# Reading a minibinder's interface with a MalT-like TPR protein

A glutamine sits amid the greasy side chains of one helix in our target, the MalT-like TPR region domain-containing protein from the Terrabacteria group. An 85-residue minibinder lays its second and third helices across this surface and hydrogen-bonds to that glutamine. All structures and binding effects here are computed estimates that experiments would have to confirm.

The target: MAHASRFHWGEVGTPLHFLRGEWQIARAYALAGMGESALYHARHCLSMCESENIGDFDLAFAHEAMARAYQVLGDETQKQVHLKEALAAAETIAKQENKDYLLSELQSIFDRQ

The starting binder: ESKYSFDELFNMFEELIKELDALGAKIMKAPLIIVYNILKMIAKRVKKAGASKKKTQRTKNVFEKLLIGWKMIIESIKEYQKAHQ

Predicted starting complex, target first:
Amino acid sequence: MAHASRFHWGEVGTPLHFLRGEWQIARAYALAGMGESALYHARHCLSMCESENIGDFDLAFAHEAMARAYQVLGDETQKQVHLKEALAAAETIAKQENKDYLLSELQSIFDRQ
Amino acid sequence: ESKYSFDELFNMFEELIKELDALGAKIMKAPLIIVYNILKMIAKRVKKAGASKKKTQRTKNVFEKLLIGWKMIIESIKEYQKAHQ
């Protein structure tokens, strides 16, 4: 069996896949009401988008995760900052299915005011 | 609105873990297992508290959105592997 080939595939973890995993963890912690934990993972997601110059869909979700974490923490000012950024990034999402998914998550933040 | 029981939703997450194994994407299993364990904790709390039907339904709806998100991650991994094979 080709060790190098299988080892490489078994270790696959691009920045894109990792930051999406961070978003998932942040969302789960927010649902659990664990605002600090949610914020930690959301910030890591956003930082990776910035350092890897990843925009549009993933950047919109990184800001959505920040806004949601701040909602759990009760920081309305920072929540609004990131909601604005999420909506701005969402304007450039090309695939409608992806845009609908993002907007649905943003709406759930508003509904929980 | 979710029509699944918590057990059915967890079975769907377990199938996603199996799918990551089949793809050989071992490093991505850790975050999925972390999410799975957090959701197990949430479901346990919802059941223990005797949560309303509405709160239970809202919780399940979020679980379903997380499943959608993980399916998107898995599809992205498949695309990456195809492009680099």

The glutamine is the target's Gln24. Each mutant makes one edit to the binder and is compared with the best design so far, and only improvements are carried forward.

## The loop before the second helix

The binder's Gly24 has no steady contact with the target. Suppose we change Gly24 to Leu. Would the model give us a poorer binder? Yes, a far poorer one. The mutant cannot be placed on the target with confidence, so contacts offer no explanation. Perhaps the loop has no room for a bulky side chain.

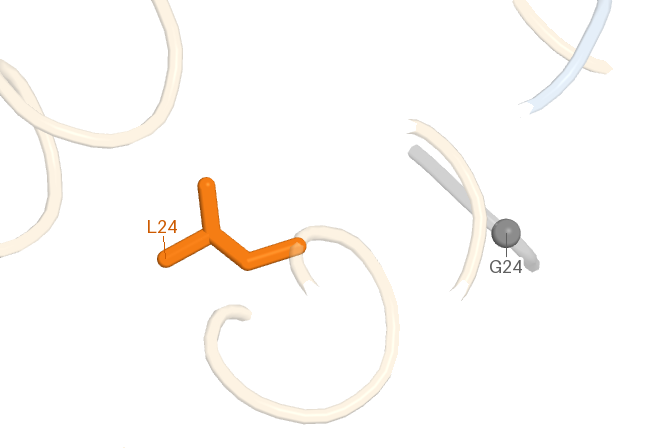
Gly24 to Leu, laid onto the earlier pose with no target residue near enough to draw; close-ups show the old side chain in gray, the new in orange and target residues in blue. Only one of the repeated predictions is pictured each time, with dashes for its possible hydrogen bonds; the description keeps to bonds found in a majority of the models.

Its neighbour Ala25 also lacks a steady partner. Is predicted binding lower or higher after changing Ala25 to Thr? Neither; it is essentially the same. Threonine adds a hydroxyl and a methyl group, but neither settles against the target.

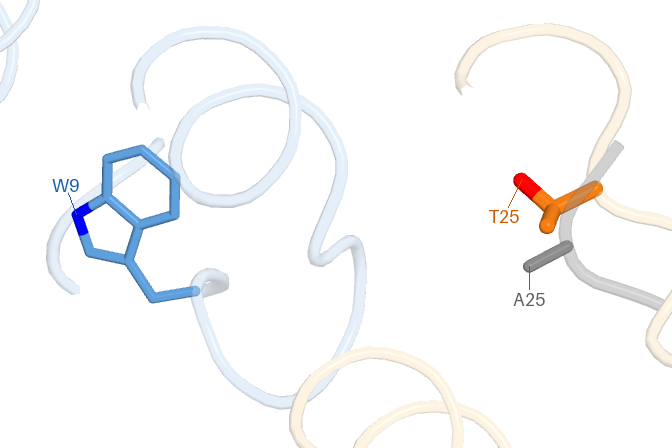
Ala25 to Thr, with the target's Trp9.

## Along the third helix

The binder's Ile68 makes no lasting contact with the target. Does changing Ile68 to Met hurt modelled binding? No, it is essentially unchanged. The more flexible methionine finds no partner either, which probably explains the indifference.

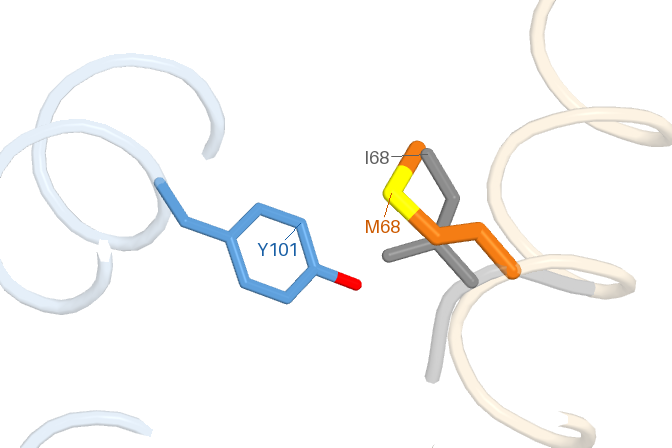
Ile68 to Met, with the target's Tyr101.

The binder's Val62 rests against the target's Arg27 and Leu31. Is binding expected to be worse or better with Val62 to Tyr? Worse. Tyrosine keeps Leu31 but loses Arg27, although the binder's Pro31 and Val35 gain contacts with the target's Ile25 and Ala28, respectively. The large ring may fit poorly where a compact valine sat.

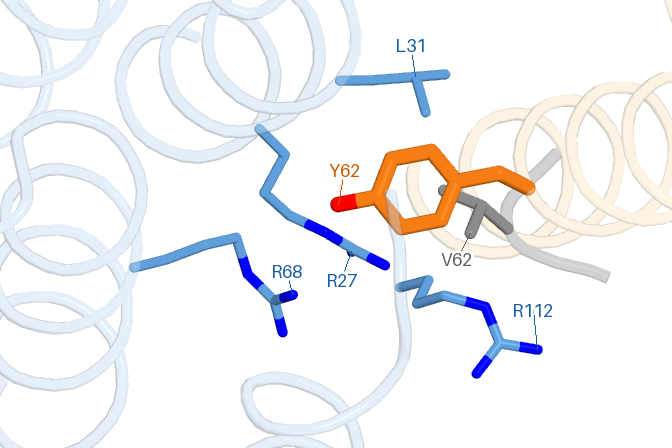
Val62 to Tyr, with the target's Arg27, Leu31, Arg68 and Arg112.

The binder's Met72 lies against two aromatic target residues, Phe57 and Tyr101. In the model, does changing Met72 to Glu tighten or loosen the complex? It tightens it, and we carry Glu72 forward. The glutamate has no steady target contact, but the pose shifts: the binder's Pro31 meets the target's Ile25, and its Leu66 packs against the target's Gln24. Releasing the aromatic patch may let the binder sit better on the central helix.

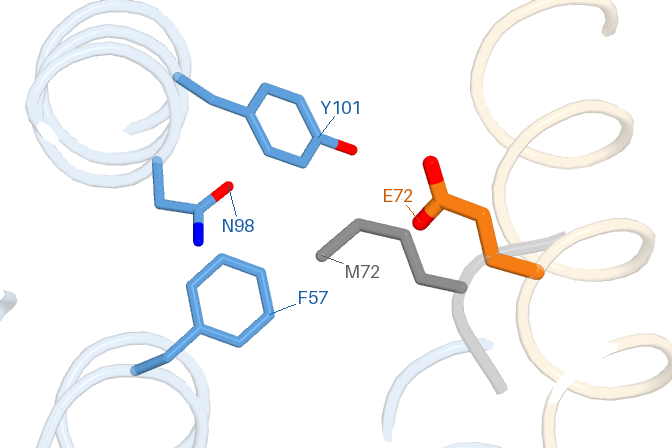
Met72 to Glu, with the target's Phe57, Asn98 and Tyr101.

Near the helix's end, the binder's Tyr80 covers the target's Thr14 and His17. Suppose we change Tyr80 to Asn. Would we predict a poorer binder? No, one about as good as before. Asparagine gives up that packing and hydrogen-bonds to the backbone of the target's Trp9, plausibly an even trade.

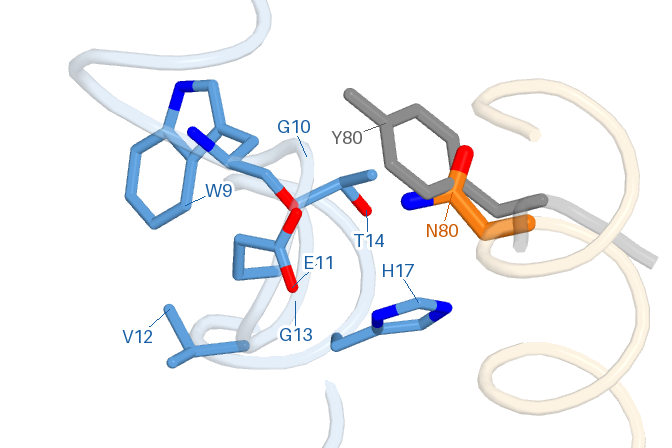
Tyr80 to Asn, with target residues including Trp9, Thr14 and His17.

## Around the target's Ala32

On the second helix, the binder's Ile42 nestles against the target's Leu31 and Ala32. Is computed binding lower or higher after changing Ile42 to Leu? Lower. Leucine touches the same residues, so the contacts do not explain the loss. Moving the side chain's branch point may spoil the finer fit.

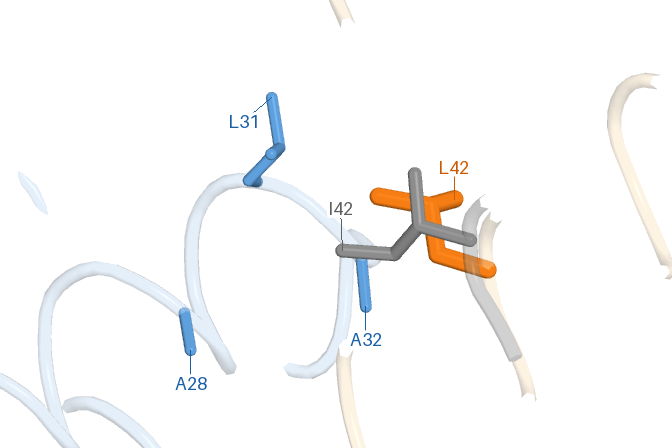
Ile42 to Leu, with the target's Ala28, Leu31 and Ala32.

A turn further on, the binder's Arg45 hydrogen-bonds to the backbone of the target's Ala32. Does changing Arg45 to Leu hurt predicted binding? Yes, it does. Leucine makes no steady target contact. It is tempting to blame the missing bond, but the edit also introduces a greasy, branched side chain, and this mutant alone cannot separate those effects.

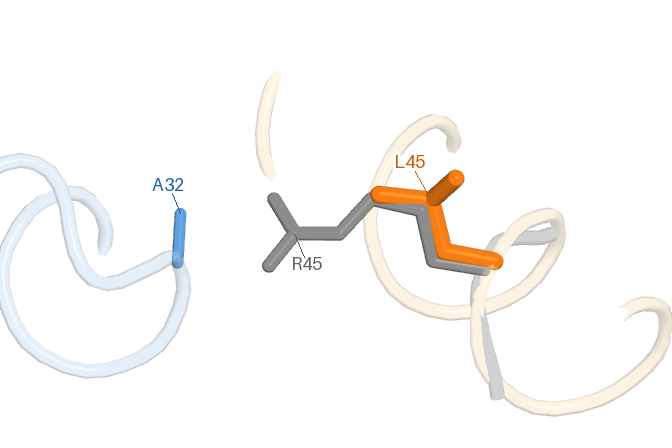
Arg45 to Leu, with the target's Ala32.

## The central glutamine and the binder's loop

The binder's Trp70 lies against the target's Gly21 and Gln24 and hydrogen-bonds to the latter. Is modelled binding worse or better with Trp70 to Gln? Neither; it is about the same. The new glutamine still packs against and bonds to Gln24, which may be enough. Elsewhere the binder's Arg58 gains a bond to the backbone of the target's Gln113, while its Pro31 leaves the target's Ile25 and its Leu66 loses a backbone bond to Gln24.

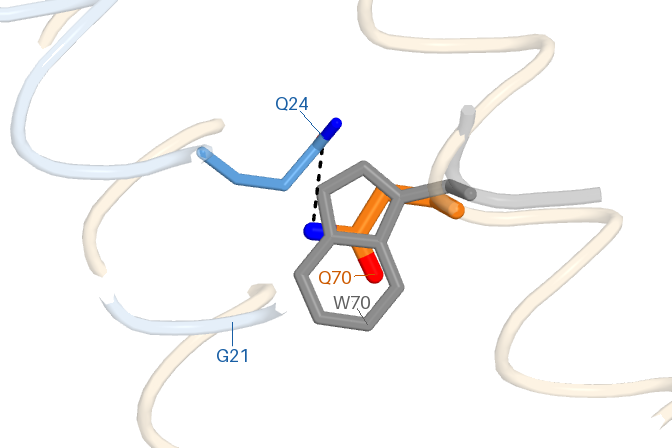
Trp70 to Gln, with the target's Gly21 and Gln24.

Back in the loop, the binder's Gly24 still has no steady partner. Does changing Gly24 to Ser tighten or loosen the computed complex? Neither, to any real extent. Serine does not engage the target either. Since it is tolerated where leucine was not, the position seems to need something small or polar, though not strictly glycine.

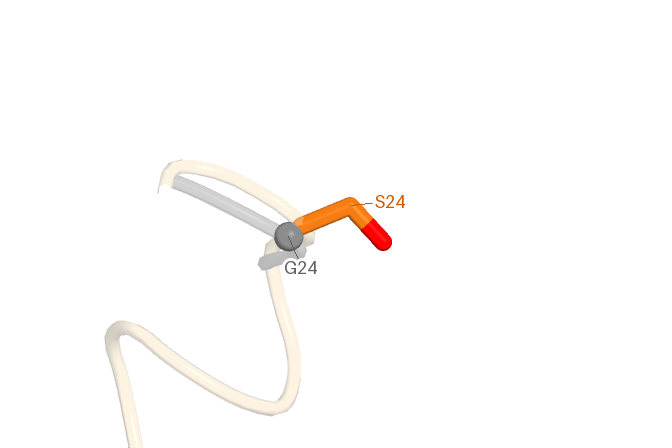
Gly24 to Ser, with no target residue near enough to draw.

## The target's Arg20 and its tail

The binder's Ile73 leans on the target's Arg20. Suppose we trim Ile73 to Ala. Would we expect a poorer binder? Yes, a far poorer one, for which the model finds no reliable pose. Arginine has a hydrocarbon stem beneath its charged tip, and alanine is probably too short to cover it. Isoleucine may also brace the binder's own fold.

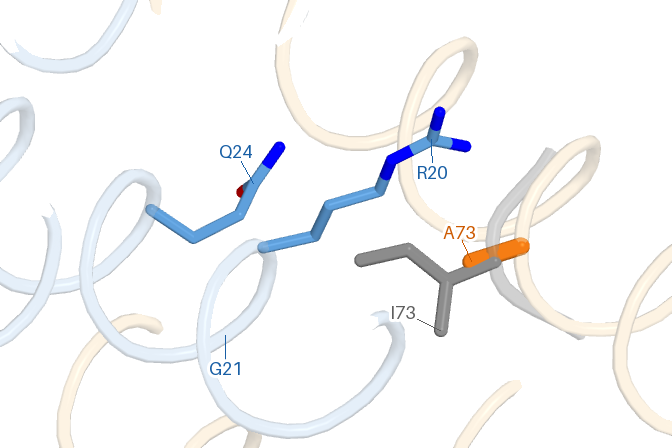
Ile73 to Ala, laid onto the earlier pose, with the target's Arg20, Gly21 and Gln24.

The binder's Lys55 only grazes the target's last residue, Gln113. Is predicted binding lower or higher after changing Lys55 to Gln? Essentially the same. That light touch disappears, the binder's Tyr80 picks up the target's Trp9, and its Pro31 loses the target's Ile25. A glancing contact with a chain end was probably worth little.

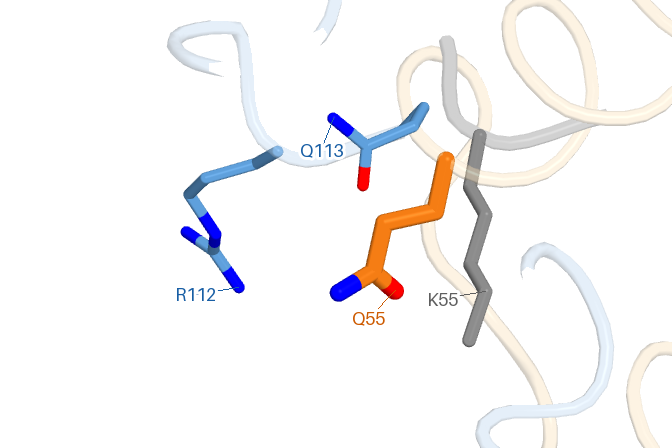
Lys55 to Gln, with the target's Arg112 and Gln113.

## The second helix and the loop leading into it

The binder's Ile38 sits against the target's Ala28 and Tyr29. Does changing Ile38 to Glu hurt computed binding? Yes, severely, and no trustworthy pose emerges. The likely reason is that a carboxylate would have to shed its water against a largely nonpolar patch. The same amino acid helped at binder position 72, but there it stayed free of steady target contact.

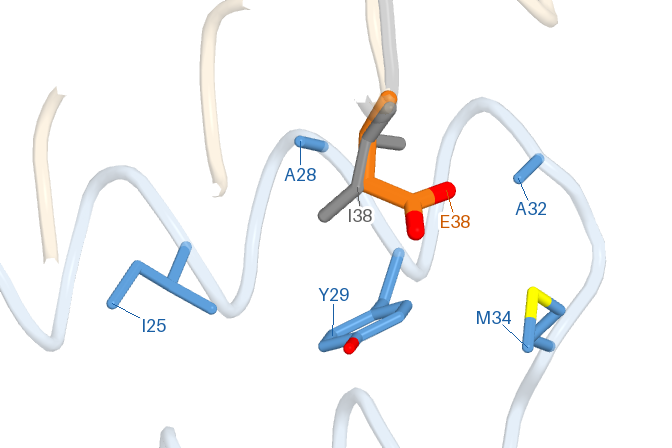
Ile38 to Glu, with the target's Ile25, Ala28, Tyr29, Ala32 and Met34.

The binder's Ala25 remains without a steady contact in the best design so far. Is binding predicted to be worse or better with Ala25 to Ser? Neither; it is about the same. Like threonine, serine finds no partner, suggesting that a small polar group here costs little and adds little.

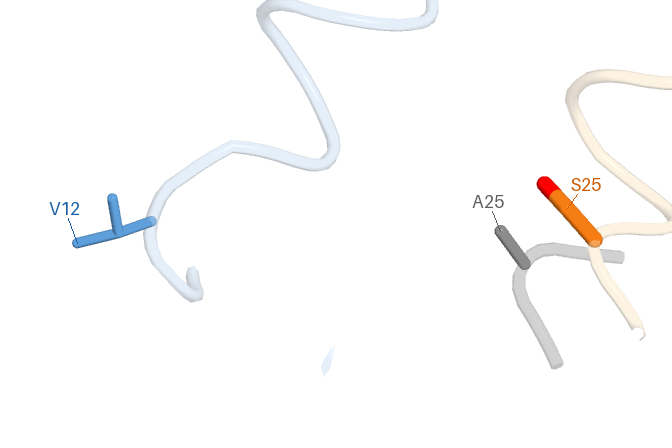
Ala25 to Ser, with the target's Val12.

The binder's Pro31 touches the target's Ile25. In the model, does changing Pro31 to Lys tighten or loosen the complex? It tightens it, and Lys31 joins Glu72 in the best design so far. Lysine runs along the target's Phe18, Gly21 and Ile25 and forms a salt bridge with Glu22. Its hydrocarbon stem and positive tip appear well matched to a greasy patch bordered by an acid, and removing proline may also relax the helix.

Other contacts move too. The binder's Ile27 gains packing and a backbone hydrogen bond with the target's Glu11, and its Arg58 bonds to the backbone of the target's Gln113. The binder's Val62 and Tyr80 lose the target's Arg27 and His17, respectively.

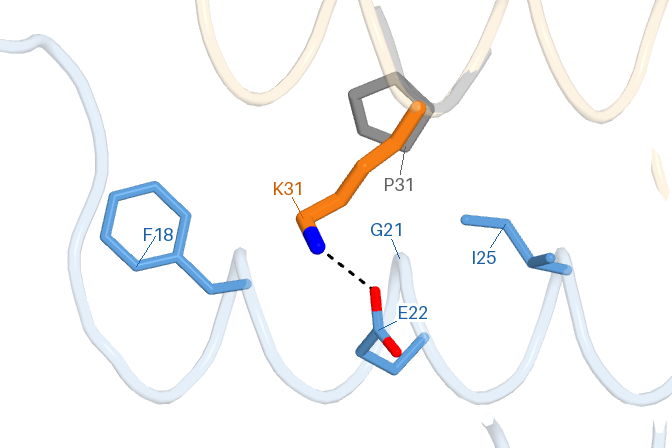
Pro31 to Lys, with the target's Phe18, Gly21, Glu22 and Ile25.

One turn along, the binder's Val35 presses on the target's Gln24 and Ile25. Suppose we change Val35 to Ser. Would the prediction be a poorer binder? No, one about as good. Serine only brushes those residues and the target's Ala28, but the binder's Leu39 now packs against Ala28, perhaps making up the difference.

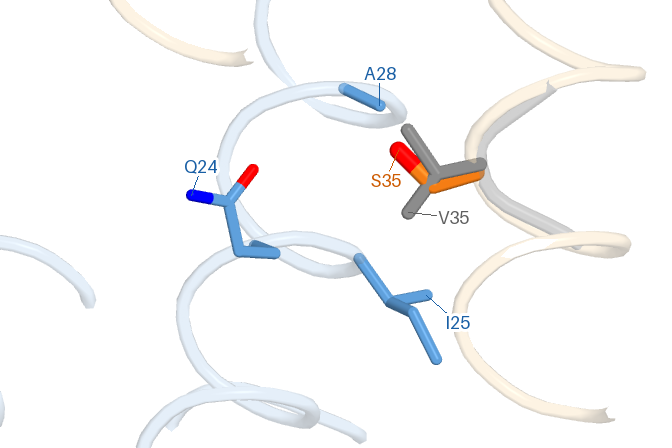
Val35 to Ser, with the target's Gln24, Ile25 and Ala28.

## Hydrogen bonds at either end of the site

The binder's Ser76 hydrogen-bonds to the target's His17. Is modelled binding lower or higher after changing Ser76 to Asp? Neither; it is essentially the same. Aspartate keeps the bond and adds some packing against the histidine, so either short polar side chain seems to serve.

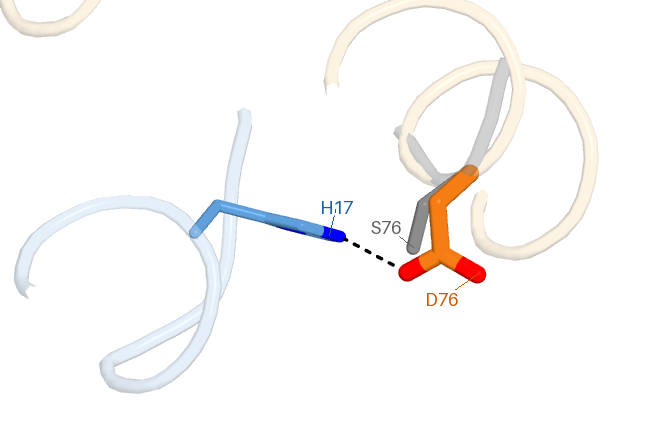
Ser76 to Asp, with the target's His17.

The binder's Arg45 still bonds to the backbone of the target's Ala32. Does changing Arg45 to Ala hurt predicted binding? No, it is essentially unchanged. Alanine loses that bond just as leucine did, so the bond alone is unlikely to explain leucine's penalty. Greasy bulk may have been the trouble, although the comparison is imperfect because Lys31 has arrived in between.

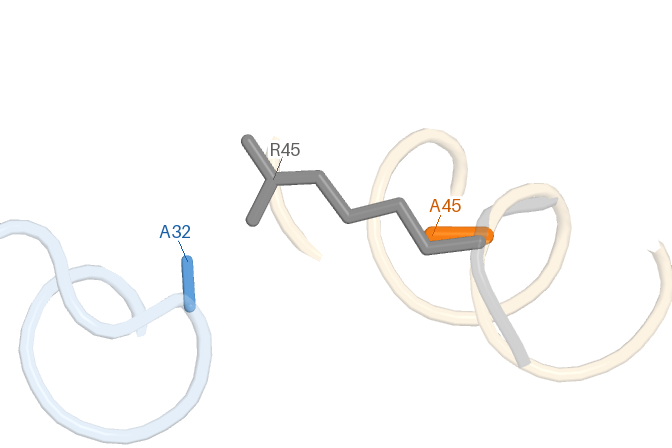
Arg45 to Ala, with the target's Ala32.

## The whole interface

The best design overall carries Met72 to Glu and Pro31 to Lys. It is predicted to bind far better than the starting design, with a confidently modelled interface.

Its sequence: ESKYSFDELFNMFEELIKELDALGAKIMKAKLIIVYNILKMIAKRVKKAGASKKKTQRTKNVFEKLLIGWKEIIESIKEYQKAHQ

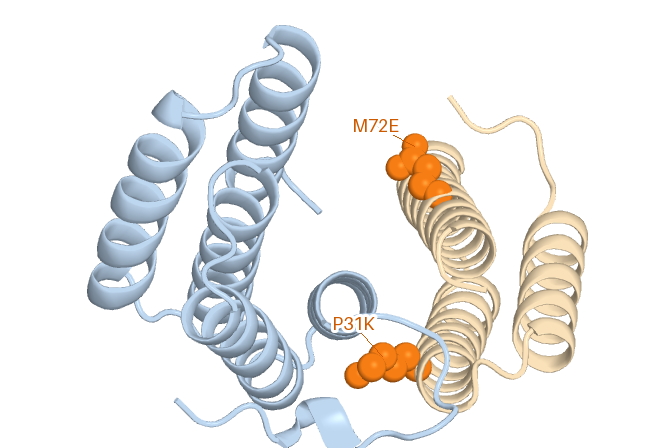
The final complex, with the target in pale blue, the binder in pale orange and the changed side chains, Lys31 and Glu72, as orange spheres.

So what does this target want from a binder? The predictions favor branched hydrophobic side chains at the main packing positions: Ile38 on the target's Ala28 and Tyr29, Ile42 on its Leu31 and Ala32, Val62 on its Leu31, and Ile73 on its Arg20. At binder position 31 they favor a long, positive side chain that crosses the target's Phe18 and Ile25 to reach Glu22. At position 72 they prefer glutamate to methionine, even at the cost of contacts.

Binder positions 70 and 76 accept alternatives that keep their hydrogen bonds to the target's Gln24 and His17, and positions 35 and 80 tolerate smaller polar residues. The predictions argue most strongly against leucine at binder position 24, a negative charge at 38 and a shortened side chain at 73. They also disfavor a large ring at 62 and leucine at either 42 or 45.